The binder covers a stretch of β-strands and adjoining loops on a Streptomyces peptidase inhibitor, a surface that mixes exposed backbone with hydrophobic and charged side chains.

Target sequence: MSVFSGVRTKAGVVSGAVLLAGLGIGATSGTAAAASGDCPKGWFCVWAGENYTGRMQKVQYDNADLSSHTVFANGFRSAFNNGNSCDVQVYGGKNYTKSLGTLKRGQKGSSDEVTIKVLSNKWVNCR

The starting design, a 64-residue minibinder: MAKARAYIESEPDESAIVDVLNSDPDALFLTVRWFDGSSVLAFFYDDGTATVEYDGETYRFERL

Here is the predicted structure of the unmutated complex.
């Protein structure tokens, strides 16, 4: 069957345990660094650096023109959709032009190779 | 249409072929058809693969 089916998600939870780790050692074998926890629930966040490092910007609503949001507009290397119920559609142009794709609710991503520029965003596929 | 091999990193022996939706070979990201029909943006690594971290799993995509 598909490897994309919602396999065993560890729904468990981690509330609180991570707070105490003041450990600077990230286990980063494809997993998000702890700094992604700076993204508040309900927001879509992007970082200029890899692994949720560097300058962060965040948005809570649809935006037709992100050109003044310099991390979105100049390019980010990592992102986290910490939205409550929706995927986020991102666009390379203003006014929802040049569709790039979505980040699913709860999706994280980091690139060690490139930056991604986004000039508009829209919440979609809400539950 | 361009294709990629997709797998969850913890289960690399179970893979699938998925559509790659962005046609520009110089694109700075990979856009793939997710199993719910949506277009999902996957982030590139310098080894030429791309990933989506979703629901506690890392999905990796290798362009074919």
């Amino acid at each position: 069957m598909s490897v994309f089916s919602g396999v065993r998600t560890k729904a468990g939870v981690v509330s609180g345990a991570v707070l105490l780790a003041g450990l600077g050692i990230g286990a980063t074998s494809g997993t998000a660094a702890a700094a992604s926890g700076d993204c508040p629930k309900g927001w879509f966040c992007v970082w200029a650096g890899e692994n949720y490092t560097g300058r962060m910007q965040k948005v809570q609503y649809d935006n037709a023109d992100l050109s003044s949001h310099t991390v979105f507009a100049n390019g980010f290397r990592s992102a986290f959709n910490n939205g409550n119920s929706c995927d986020v559609q991102v666009y390379g142009g203003k006014n929802y032009t040049k569709s790039l794709g979505t980040l699913k609710r709860g999706q994280k991503g980091s690139s060690d190779e490139v930056t991604i520029k986004v000039l508009s965003n829209k919440w979609v596929n809400c539950r | 249409m361009a294709k990629a091999r997709a797998y969850i990193e913890s289960e690399p022996d179970e893979s699938a072929i998925v559509d790659v939706l962005n046609s520009d070979p110089d694109a700075l990201f990979l856009t793939v058809r997710w199993f719910d029909g949506s277009s999902v943006l996957a982030f590139f690594y310098d080894d030429g693969t791309a990933t989506v971290e979703y629901d506690g799993e890392t999905y990796r995509f290798e362009r074919l």

All structures and binding outcomes here are computed predictions, not measurements. Each mutant alters the working design, meaning the best binder so far.

Q: What's the likely effect of mutating phenylalanine 61 to leucine?

A: A large predicted loss in binding. Phe61, in the binder's sixth strand, has no steady target contact, yet the mutant cannot be placed reliably on the target. The ring may support the binder's own fold, but the interface offers no explanation.

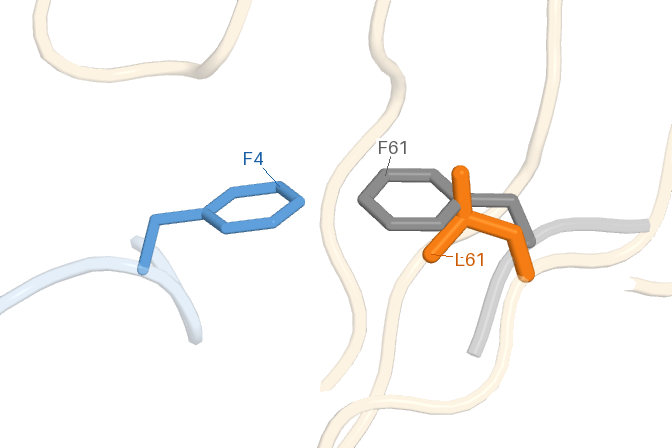
Phenylalanine 61 to leucine, overlaid on the earlier pose near target Phe4, with the old side chain gray, the new one orange and target residues blue. In every panel, a dashed line is a polar contact in that particular model; the text counts only contacts that most of the models share.

Q: If I change phenylalanine 35 to isoleucine, does binding go down?

A: No, it is predicted to hold steady. Either side chain in this binder loop rests against target Phe4, suggesting that the contact needs no ring. The pose shifts and binder Asp46 meets target Glu113, with no net benefit.

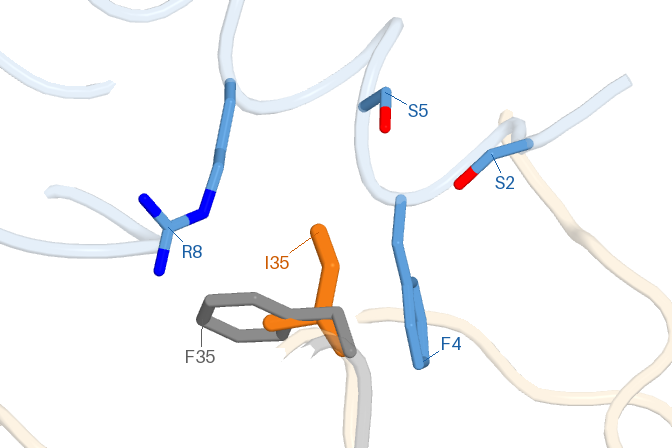
Phenylalanine 35 to isoleucine near target Phe4 and Arg8, with the old binder overlaid on the new pose.

Q: How should the phenylalanine 43 to valine mutant rank against the working design?

A: Far below it in predicted binding. From the binder's fourth strand, Phe43 nestles among target Phe76, Leu103 and Ile116 and lies along Gly109, Ser110 and Ser111. Valine yields no dependable pose, perhaps because its short, branched side chain fits this hydrophobic patch poorly.

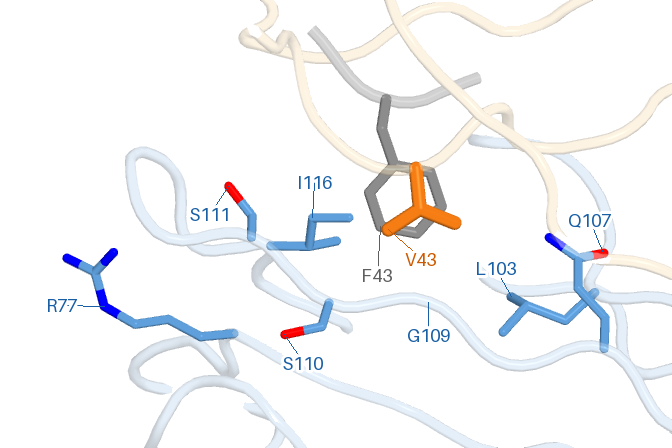
Phenylalanine 43 to valine, with target Leu103, Gly109 and Ile116.

Q: Does glutamate 14 to glutamine give better affinity than the working design has?

A: No, predicted affinity is about equal. Glu14, in a binder loop, has no lasting target partner. Glutamine removes the charge and touches target Ser2, apparently to little effect.

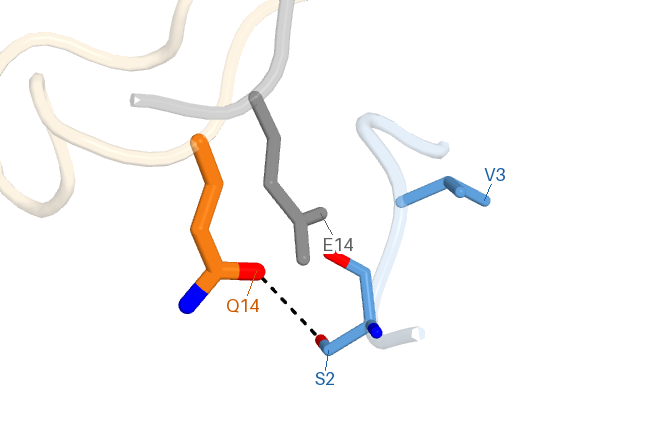
Glutamate 14 to glutamine beside target Ser2 and Val3.

Q: Is the aspartate 55 to asparagine mutant going to bind worse?

A: No, it is expected to bind about equally. Neither residue in this binder loop engages the target consistently, which may be why the charge matters little.

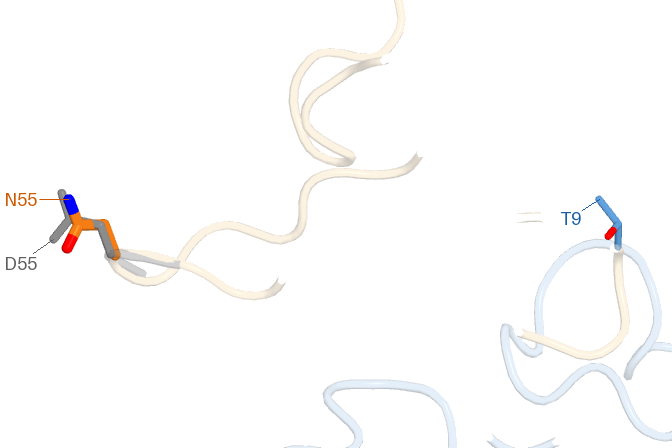
Aspartate 55 to asparagine, with target Thr9.

Q: What's the likely effect of tyrosine 45 to glutamine?

A: A large predicted gain, and this mutant becomes the working design. On the binder's fourth strand, Tyr45 hydrogen-bonds to the backbone of target Ser110 and leans on Asp112. Glutamine keeps only the hydrogen bond. Elsewhere, binder Glu14, Ala16 and Tyr54 gain contacts with target Val3, Phe4 and Gln107, respectively. A slimmer, flexible polar side chain may let the whole binder settle better.

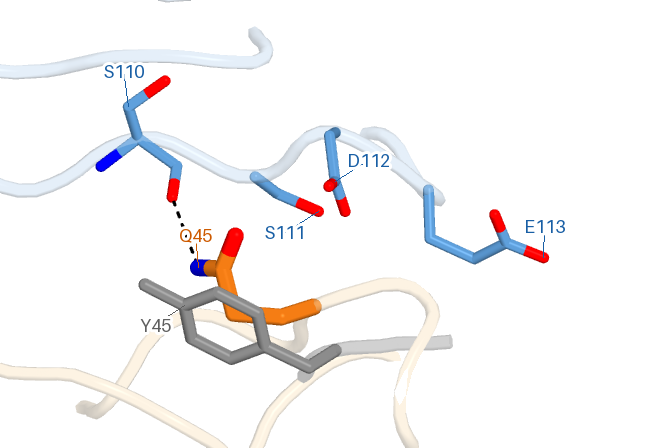
Tyrosine 45 to glutamine beside target Ser110 and Asp112.

Q: If I change phenylalanine 43 to arginine, does binding go down?

A: Yes, predicted binding drops sharply. In the working design the ring touches target Ala79 along with its earlier partners, whereas arginine gives no trustworthy pose. Burying a charge among those hydrophobic residues is probably costly.

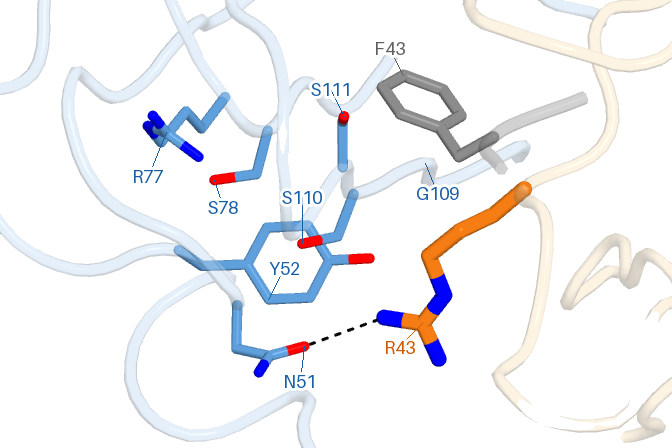
Phenylalanine 43 to arginine, with target Tyr52, Arg77 and Ser110.

Q: Where should the phenylalanine 29 to tyrosine mutant rank against the working design?

A: Above it in predicted binding, so the mutation is kept. This binder loop residue retains its contact with target Leu100 and now reaches Ile116, while binder Leu41 gains packing against target Leu100 and Leu103. Tyrosine preserves the ring and adds a hydroxyl, and the extra reach may tighten this cluster.

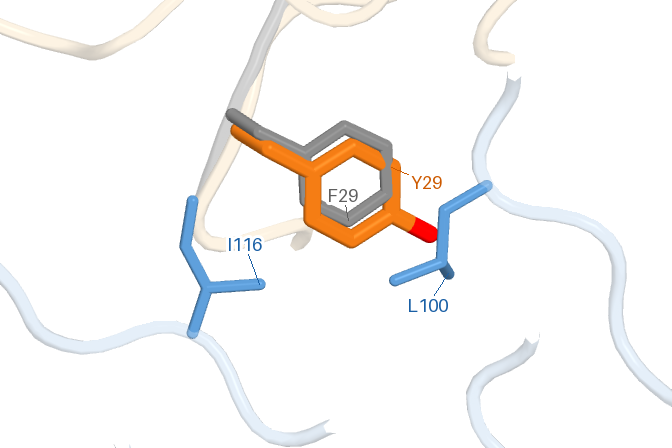
Phenylalanine 29 to tyrosine beside target Leu100 and Ile116.

Q: With Gln45 and Tyr29 in the binder, does phenylalanine 35 to isoleucine give better affinity?

A: No, modelled affinity is about equal. In this background neither loop residue stays in touch with the target. Binder Ala16 also loses target Phe4 without evident cost, suggesting that this contact is dispensable.

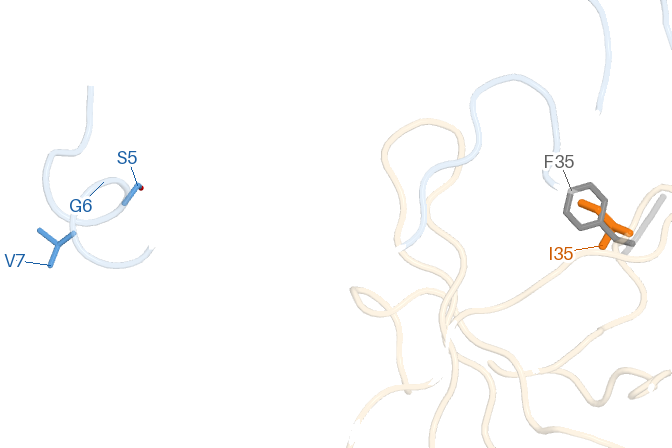
Phenylalanine 35 to isoleucine, with target Ser5, Gly6 and Val7.

Q: Is the tyrosine 54 to tryptophan mutant going to bind worse?

A: No, predicted binding is much the same. Both rings, on the binder's fifth strand, lie against target Lys104 and Gln107. Tryptophan adds a hydrogen bond to the backbone of target Arg105, and binder Tyr59 meets target Val7. Extra contacts need not improve a design, and Tyr54 stays.

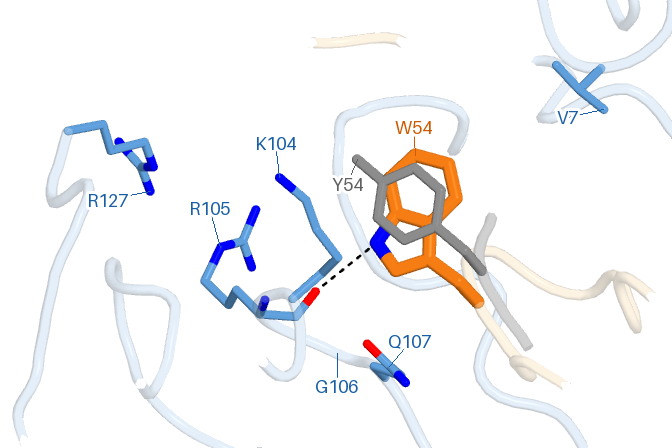
Tyrosine 54 to tryptophan near target Lys104, Arg105 and Gln107.

Q: What's the likely effect of leucine 28 to isoleucine?

A: A predicted loss in binding. Both isomers touch target Val114 from a binder loop, so the contacts leave the loss unexplained.

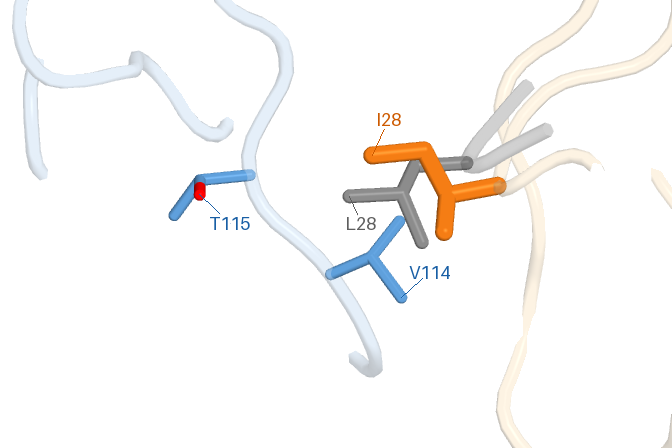
Leucine 28 to isoleucine beside target Val114 and Thr115.

Q: So if I change leucine 28 to tyrosine, does binding go down?

A: No, computed binding holds steady. Tyrosine keeps leucine's contact with target Val114 and adds none. The loop seems to have room for a ring but no use for it.

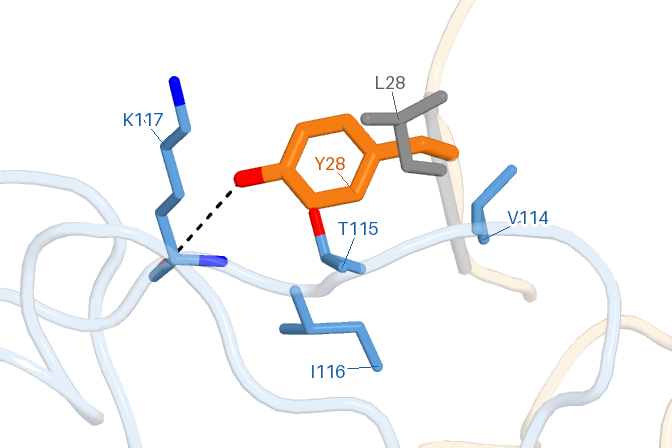
Leucine 28 to tyrosine, with target Val114 through Lys117.

Q: How should the valine 52 to tryptophan mutant rank against the working design?

A: Far below it in predicted binding. Val52, on the binder's fifth strand, touches target Gln107. Tryptophan keeps that contact, adds a hydrogen bond to it and reaches target Lys104, but binder Leu41 loses target Leu103. The bulky ring may win surface contacts at the expense of more valuable hydrophobic packing.

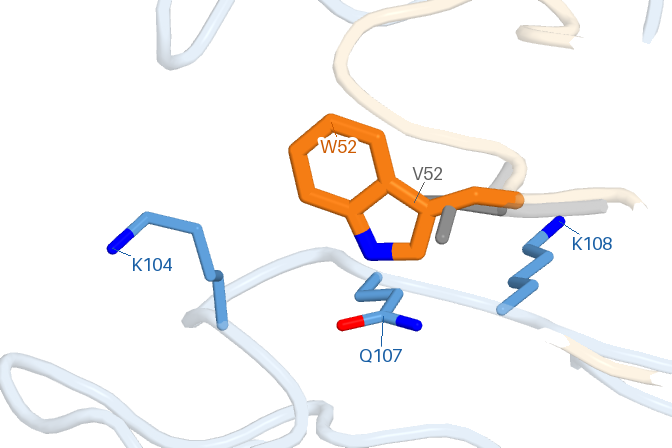
Valine 52 to tryptophan near target Lys104, Gln107 and Lys108.

Q: Does phenylalanine 43 to serine give better affinity than the working design has?

A: No, predicted affinity is poorer. Serine stays against target Gly109 through Ser111 and hydrogen-bonds to the Ser110 backbone, but gives up Phe76, Ala79, Leu103 and Ile116. Binder Asp46 gains target Glu113. The new bond may partly offset the lost packing, which could explain why serine costs less than valine or arginine.

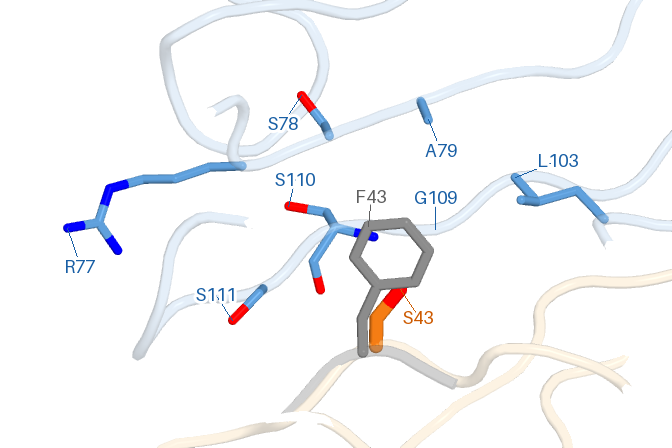
Phenylalanine 43 to serine, with target Ala79, Leu103 and Ser110.

Q: Is the aspartate 46 to arginine mutant going to bind worse?

A: No, it is predicted to bind better and becomes the working design. Asp46, in the loop after the binder's fourth strand, puts a negative charge beside target Asp112. Arginine keeps the packing and backbone hydrogen bond there, adds a bond to that residue's backbone, and forms salt bridges with target Asp112 and Glu113. Turning repulsion into attraction is the likely benefit.

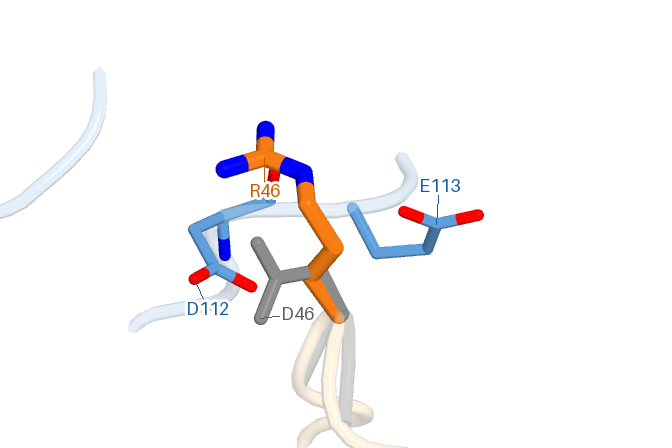
Aspartate 46 to arginine beside target Asp112 and Glu113.

Q: What's the likely effect of glutamate 53 to threonine?

A: No real change in predicted binding. Either residue on the binder's fifth strand rests against target Lys108 and pairs with it backbone to backbone, a hydrogen bond that does not require a particular side chain.

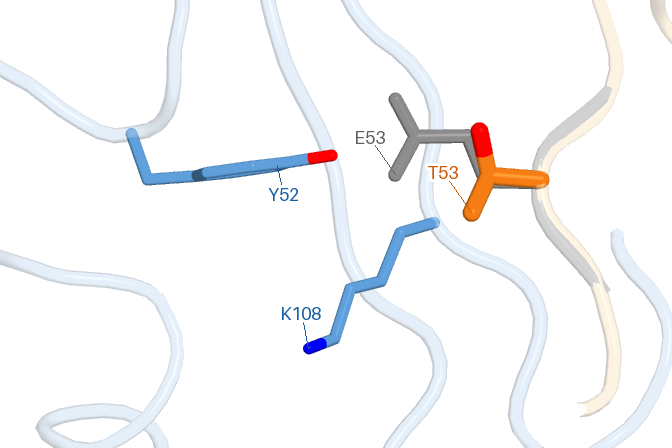
Glutamate 53 to threonine, with target Tyr52 and Lys108.

Q: If I change phenylalanine 43 to tyrosine, does binding go down?

A: Yes, modelled binding falls steeply. The ring keeps most of its partners but loses target Leu103, and binder Tyr29 loses target Ile116. Binder Leu41 picks up Ile116 and binder Gln45 bonds to the backbone of target Asp112, without making up the difference. The snug site seems unable to take an added hydroxyl without rearranging.

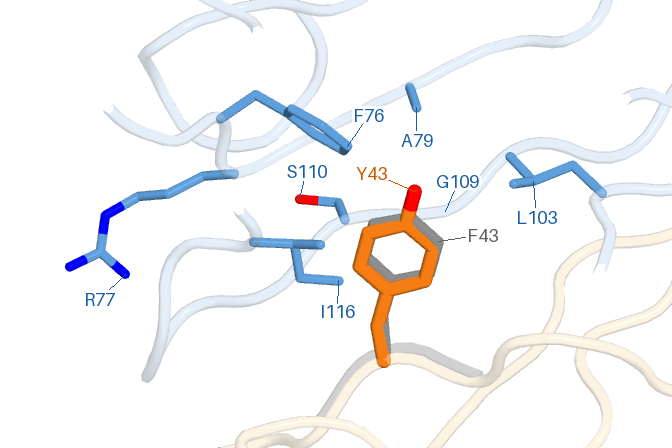
Phenylalanine 43 to tyrosine among target Phe76, Leu103 and Ile116.

Q: Where should the leucine 28 to valine mutant rank against the working design?

A: Level with it in predicted binding, so leucine stays. Valine still touches target Val114, and binder Arg46 loses its salt bridge to target Asp112 at no apparent cost. Since valine is β-branched like isoleucine, branching alone cannot explain isoleucine's result.

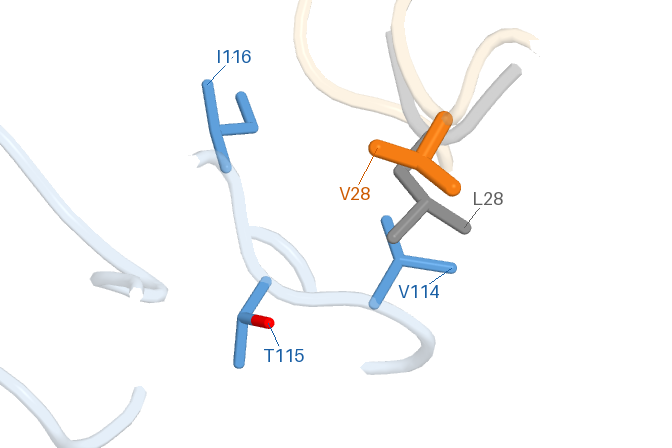
Leucine 28 to valine beside target Val114, Thr115 and Ile116.

The best design carries tyrosine 45 to glutamine, phenylalanine 29 to tyrosine and aspartate 46 to arginine. It ranks far above the start in predicted binding, with a confidently modelled interface.

Its sequence: MAKARAYIESEPDESAIVDVLNSDPDALYLTVRWFDGSSVLAFFQRDGTATVEYDGETYRFERL

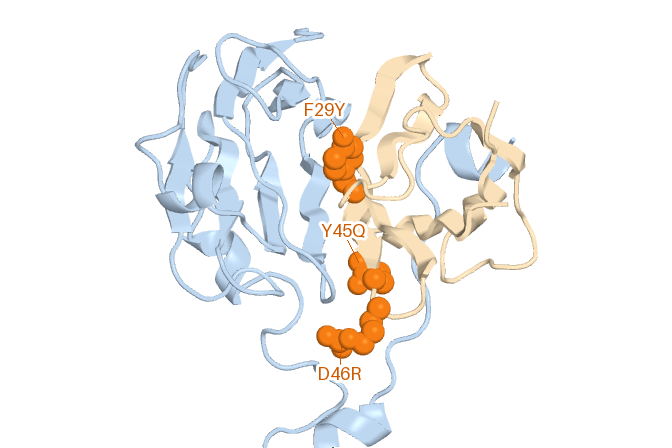
The final complex, with the target pale blue, the binder pale orange and the side chains that differ from the start as orange spheres.

The predictions favor a binder that pairs with the target's exposed strands, joining the backbones of binder Ser39 and Leu41 to target Thr102, and binder Glu53 to target Lys108. On that frame, they favor phenylalanine at binder position 43, against target Phe76, Leu103 and Ile116, with binder Leu41 and Tyr29 extending the packing to target Leu100. Near the target's acidic loop, they prefer glutamine to tyrosine at binder position 45 and a positive side chain at 46. Binder position 54 accepts either large aromatic residue tried, and the changes at 14, 35, 53 and 55 make little difference.

In the binder, the predictions argue against smaller, charged or hydroxyl-bearing replacements for Phe43, a bulky ring at 52, a negative charge at 46 and isoleucine at 28. They also favor keeping Phe61, even though it has no steady contact with the target.